# Mutating a minibinder against the HIT domain of mouse bis(5'-adenosyl)-triphosphatase

The binder covers a surface on the HIT domain of mouse bis(5'-adenosyl)-triphosphatase that spans the start of the chain, a short helical turn, neighboring strands and one face of a longer helix. The surface is largely hydrophobic, with several basic side chains.

Target sequence: SFRFGQHLIKPSVVFLKTELSFALVNRKPVVPGHVLVCPLRPVERFRDLHPDEVADLFQVTQRVGTVVEKHFQGTSITFSMQDGPEAGQTVKHVHVHVLPRKAGDFPR

Starting design, a helical minibinder of 76 residues: GLSDEEEFDVSRAFVKKKLKKKTREGRQKIVDYILEKNPDWLEDMEGFRDHLFILFALYGDLTSEEIDEILDDLLQ

In silico complex, binder last:
């Protein structure tokens, strides 16, 4: 199992893994193609990632973002990180939300 | 059993091998394999479809349109 905070993630749920990061489909997606990219080490705060972890995290985020934008007919991407409880972090593990976006995808 | 890294590597090799065949049977085996390893996907078929879509996009040398057609067939 991979760790995501206090949760254990089955390898069968992970679609991409590198030496320092992994990616999975969000269980409660905001939009089709909403995925998460996480460091393998269960680090709570972004500031505590090592430089190579930051680099790998965002290289994976870029690659995954390109894939989901294309395949879910997005014209934009939201990349979002809620770092710390006041920012809305509920799982104590750095993770980047990747949301492929298009006109009219959020109700007004 | 296997470590998480070994299990992931075995799973990914299986997926790549079946996608290389370019057959409905190979693709169906991927679906069956993943559901066997995580039956909880049955409670989230939209998420499962997205997971398969991304796998096929990353490893299958397939266009978005081809993947949509494949998944419509396999999951319907």

At the outset, binder helix 1 lies against target Ser1, Phe2, Pro11 and Val14 through Lys17. Helix 4 covers a patch that includes target Phe15, Val25, Val68 and Phe72, while helix 5 reaches target His71.

All structures and binding outcomes here are computed, and none has been checked by experiment. Each candidate is compared with the working design, meaning the best one so far.

## 1. K37T + D68T

The K37T + D68T candidate will presumably bind on par with the starting design, which is kept. In binder helix 2, lysine and threonine at position 37 both only graze target Lys10 and Ser12. Position 68, in helix 5, makes no lasting contact in either form, so both sites appear peripheral.

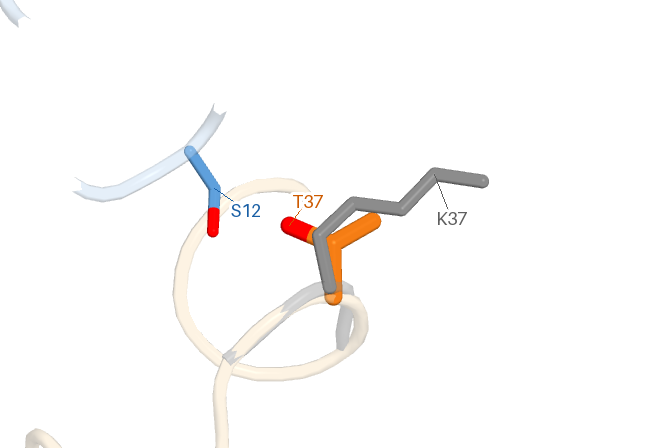
K37T beside target Ser12, with the old side chain in gray, the new one in orange and the target in blue. Dashes in these pictures mark polar contacts in a single prediction; the text counts only contacts that most of the models share.

## 2. A57S

Predicted affinity after A57S is reduced, and the mutation is dropped. Binder Ala57, in helix 4, rests against target His71, and serine keeps that contact while adding a hydrogen bond. Elsewhere, binder Arg12 and Asp50 lose hydrogen bonds to the backbone of target Phe15 and Gly33, respectively. These losses may outweigh the local gain.

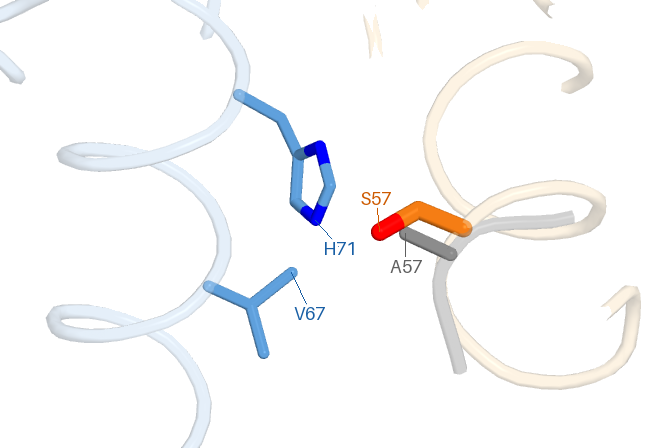
A57S with target Val67 and His71.

## 3. S11Q + L55A

Modeled together, S11Q + L55A appear to enhance binding, and this candidate becomes the working design. In binder helix 1, Ser11 has no stable contact, whereas the longer glutamine just reaches target Pro11, Ser12 and Val14. In helix 4, shortening Leu55 to alanine removes its contact with target Phe15.

Binder Asp9 also gains a salt bridge with target Lys17, and binder Arg12 shifts its hydrogen bonding from the backbone of target Val14 and Phe15 to that of Lys17. Helix 1 may be settling more favorably, though neither mutation can be credited alone.

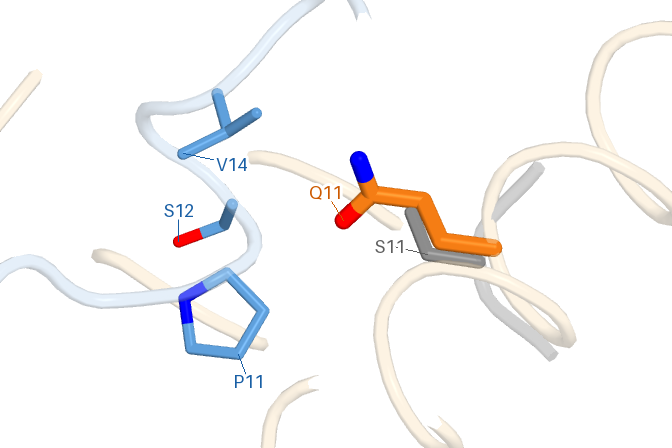
S11Q with target Pro11, Ser12 and Val14.

## 4. D50S + S64T

Modeling suggests that with D50S + S64T the binder gains a little affinity, and both mutations are carried forward. Binder Asp50, in helix 4, lies against target Val25 and Phe72, while serine here touches only Val25. In helix 5, Thr64 preserves the hydrogen bond and packing that serine makes with target His71. Binder Glu5 also comes to rest on target Phe2.

Removing a charge from hydrophobic surroundings plausibly helps, but that effect cannot be separated from the added methyl group of threonine.

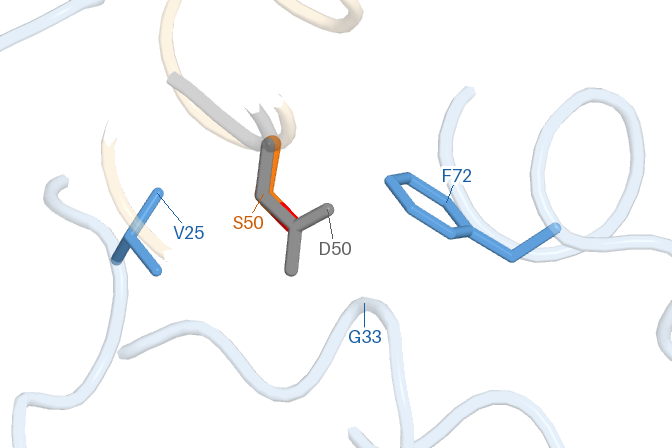
D50S with target Val25, Gly33 and Phe72.

## 5. A57S

In this new background, the A57S candidate is expected to bind about as well as the working design, so alanine stays. Serine again adds a hydrogen bond to target His71. Binder Arg12 loses its bond to the backbone of target Lys17, along with a close approach of their positive charges, and binder Asp40 loses a salt bridge with target Lys10. In neither background does the extra hydrogen bond yield a predicted gain.

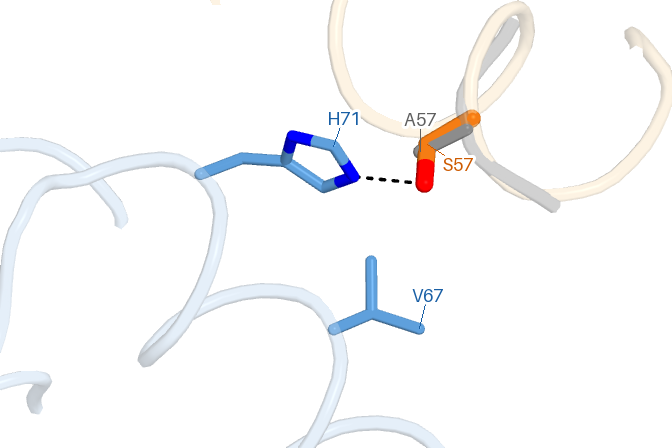
A57S near target Val67 and His71.

## 6. F8E + K37T

Computed affinity after F8E + K37T is greatly reduced, and the pair is discarded. Binder Phe8, in helix 1, nestles among target Phe2, Val14, Phe15, Leu16 and Lys17. Glutamate retains only Phe2 and Lys17, and binder Asp4 and Glu5 lose their packing on target Phe2.

Binder position 37 remains marginal, as in candidate 1. Replacing an aromatic ring with a charge in a hydrophobic site is therefore the likelier cause, although it is not tested alone.

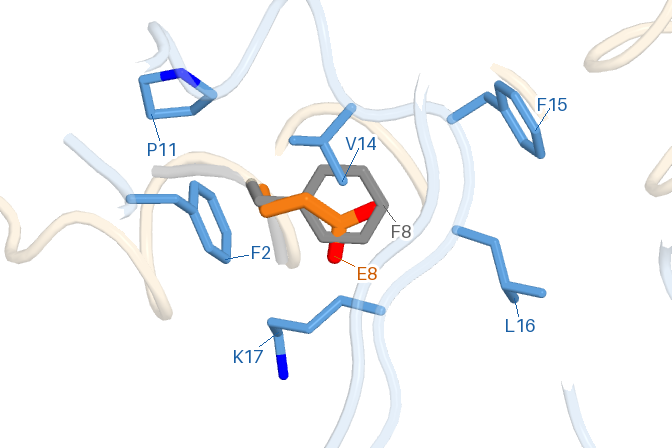
F8E with target Phe2, Pro11 and Val14 through Lys17.

## 7. R27Y

In the model, R27Y appears to leave binding unaffected, and it is not adopted. Neither arginine nor tyrosine at this site in binder helix 2 holds a contact with the target. Farther away, binder Asp4 gains hydrogen bonds to target Ser1 and Phe2, and binder Asp40 loses its salt bridge with target Lys10, with no evident net effect.

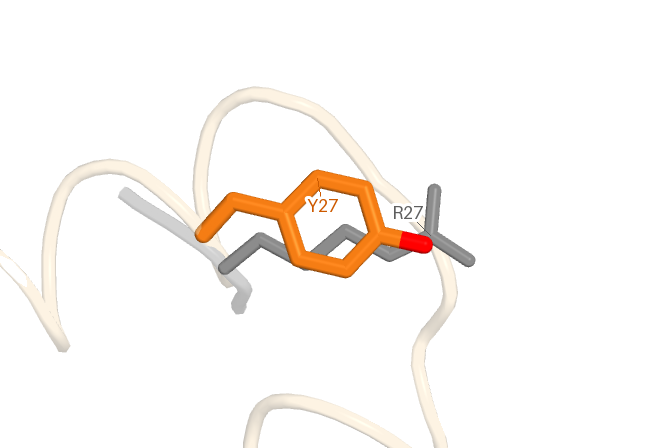
R27Y, with no target residue near enough to be drawn.

## 8. D4V

Modeling suggests that upon D4V the binder loses affinity, so aspartate is retained. Binder Asp4, early in helix 1, touches target Ser1, Phe2 and Pro11, and valine keeps Ser1 and Phe2. Binder Glu5 also leaves target Phe2, and the salt bridge from binder Asp40 to target Lys10 disappears. A branched, nonpolar side chain may be a poor match for the polar start of the target chain.

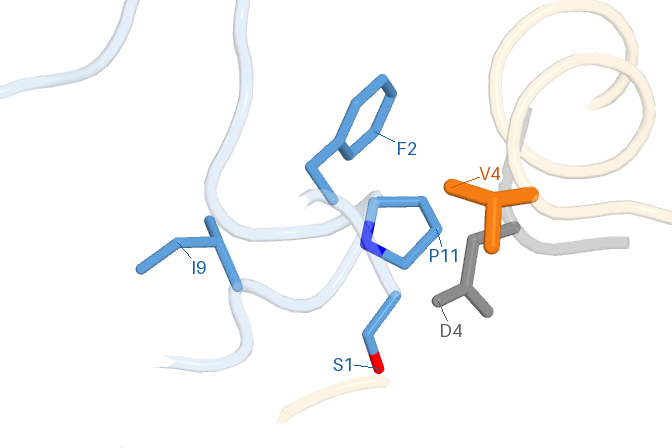
D4V with target Ser1, Phe2, Ile9 and Pro11.

## 9. G47W + Y59V

The G47W + Y59V candidate is predicted to bind far more weakly than the working design and is set aside. Binder Gly47, in helix 4, only skims target Val25. Tryptophan lies against target Val13, Val25 and Arg27 and hydrogen bonds to the Val25 backbone. Later in the same helix, Tyr59 bonds to the backbone of target Phe15, whereas valine makes no persistent contact.

Binder Asp4, Glu5 and Phe8 all lose their packing on target Phe2. The bulky indole may displace the binder, the missing tyrosine hydroxyl may release an anchor, or both.

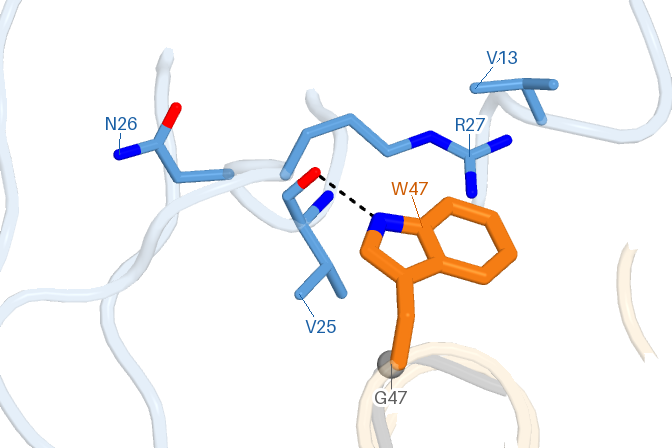
G47W with target Val13, Val25, Asn26 and Arg27.

## 10. F53K

Predicted affinity after F53K is improved, and the mutation joins the working design. Binder Phe53, in helix 4, sits against target His71 and Phe72. Lysine keeps both contacts and adds a hydrogen bond to the His71 backbone. Its methylene groups probably stand in for the ring, while its amine suits a carbonyl near the end of the target helix.

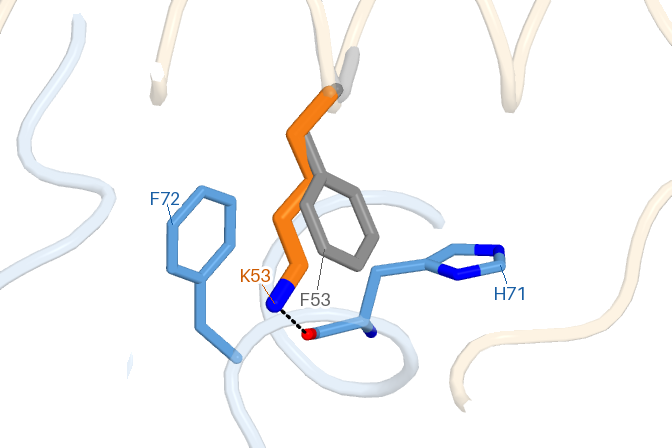
F53K with target His71 and Phe72.

## 11. F8D + T64S

As modeled, F8D + T64S appear to impair binding severely, and neither is kept. Aspartate at binder position 8 touches only target Phe2 and Pro11, giving up the ring's contacts from Val14 through Lys17. Binder Ser64 still rests on target His71, but its hydrogen bond moves to Gln73.

Serine already occupies position 64 in earlier working designs, so the result, like that of candidate 6, points toward the loss of binder Phe8 without isolating it.

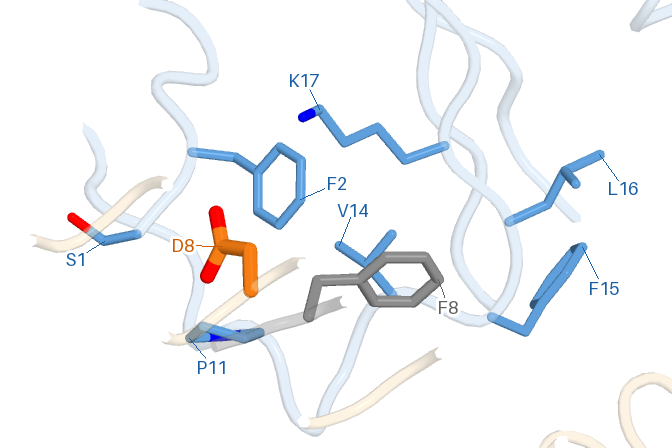
F8D with target Ser1, Phe2, Pro11 and Val14 through Lys17.

## 12. D4H + E5I

Modeling suggests that with D4H + E5I the binder loses affinity, and the working design stands. Binder His4 keeps a hydrogen bond to the backbone of target Ser1, but lacks aspartate's bond to that side chain and its contact with Pro11. Binder Glu5 touches target Phe2 and Lys17, whereas isoleucine reaches only Lys17. Either mutation could loosen this end of helix 1.

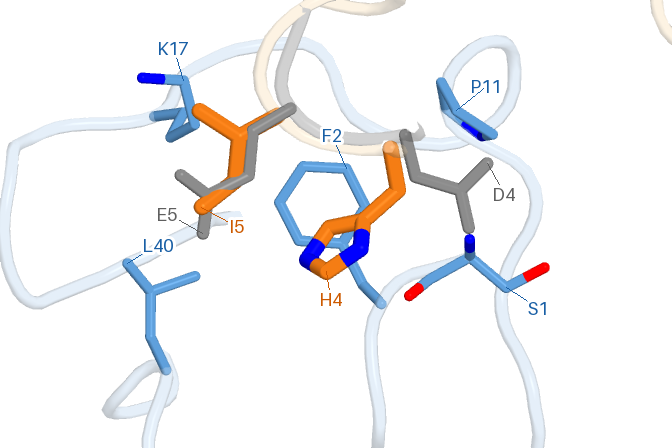
D4H + E5I with target Ser1, Phe2, Pro11, Lys17 and Leu40.

## 13. D4S + K53S

The D4S + K53S candidate will presumably match the working design in binding, and it is not carried forward. Binder Ser4 keeps the backbone bond to target Ser1 but loses the side-chain bond and the contact with target Pro11. Binder Ser53 still touches target His71, without lysine's hydrogen bond or its contact with Phe72.

Binder Thr64 also loses its bond to target His71, while binder Ile67 gains a contact there and binder His51 bonds to the backbone of target Val13. The contacts do not readily explain why the losses are tolerated.

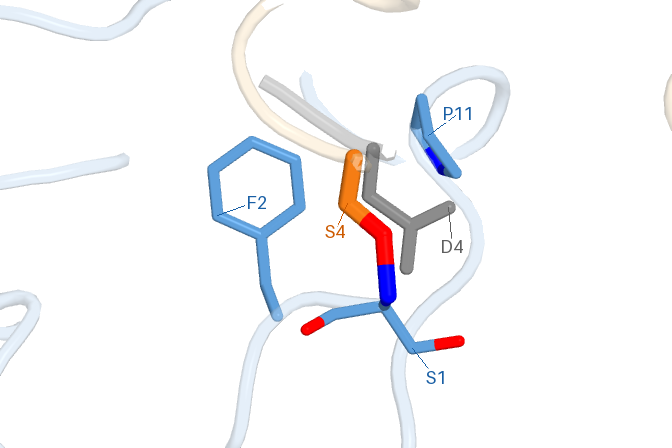
D4S with target Ser1, Phe2 and Pro11.

## 14. D9Y

Computed affinity after D9Y is reduced, so aspartate stays. Binder Asp9, in helix 1, forms a salt bridge with target Lys17, which tyrosine can only lean against. Binder Glu5 takes up a salt bridge with that lysine but leaves target Phe2, and binder Arg12 loses its bond to the lysine's backbone. The substitute charge pair seems insufficient to compensate.

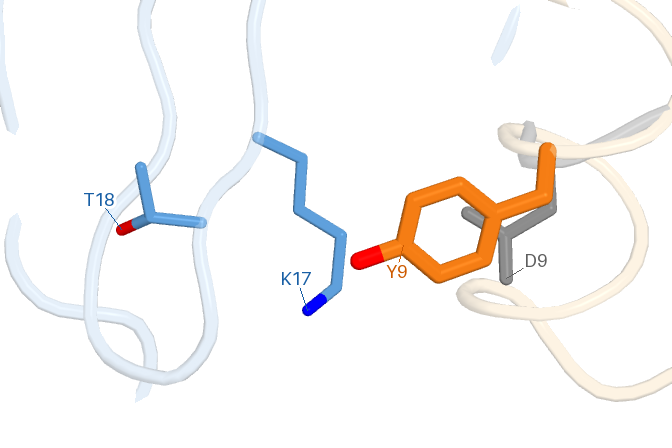
D9Y with target Lys17 and Thr18.

## 15. S50I + T64H

When S50I + T64H are modeled, they appear to impair binding, and the pair is rejected. Binder Ile50 touches target Val25 and Phe72, as serine does in the current working design, so its bulk brings no new partner. Binder His64 lies against target His71 and Gln73 but lacks threonine's hydrogen bond to His71. Crowding at position 50 or the lost bond could be responsible, despite a new bond from the backbone of binder Leu62 to target His71.

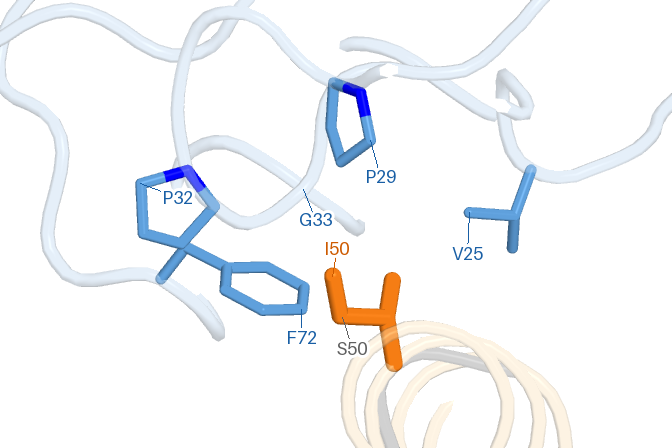
S50I with target Val25, Pro29, Pro32, Gly33 and Phe72.

## The final design

The best design is candidate 10, which carries S11Q + D50S + F53K + L55A + S64T. It is predicted to bind far better than the starting design, and its interface is modeled with confidence.

Final sequence: GLSDEEEFDVQRAFVKKKLKKKTREGRQKIVDYILEKNPDWLEDMEGFRSHLKIAFALYGDLTTEEIDEILDDLLQ

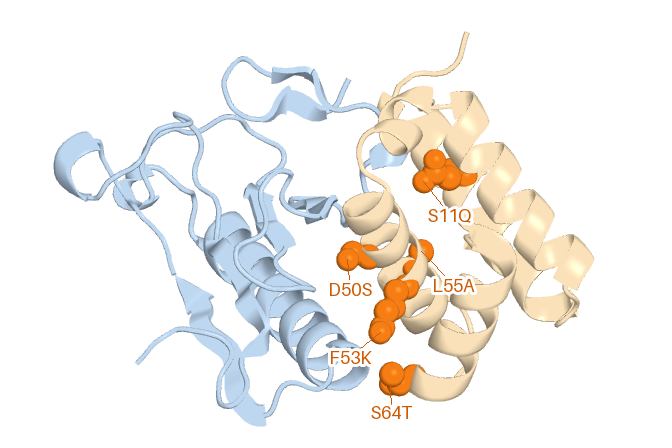
The whole final complex, with the target in pale blue, the binder in pale orange and the side chains that differ from the start as orange spheres.

## What this target wants from a binder

The predictions favor a hydrophobic center with polar contacts around it. Binder position 8 appears to need a large nonpolar group such as phenylalanine, set between target Phe2 and Val14 through Lys17. Binder Trp41, His51, Ile54 and Leu58 together cover target Val13, Phe15, Val68 and Phe72, although they are never varied.

Around this center, the favored binder has aspartate at position 9 to pair with target Lys17 and a small polar residue at position 4 beside target Ser1. Lysine at 53 and threonine at 64 hydrogen bond to target His71, and tyrosine at 59 bonds to the backbone of target Phe15. Glutamine at 11, serine at 50 and alanine at 55 are also favored, but, as at 59 and 64, the evidence comes only from paired mutations.

The predictions argue against an acid at binder position 8, valine at 4, tyrosine at 9, and tryptophan at 47 combined with the loss of Tyr59. Mutations away from the interface bring no predicted gain, and an added contact, such as the serine hydrogen bond at position 57, needs to be weighed against those lost elsewhere.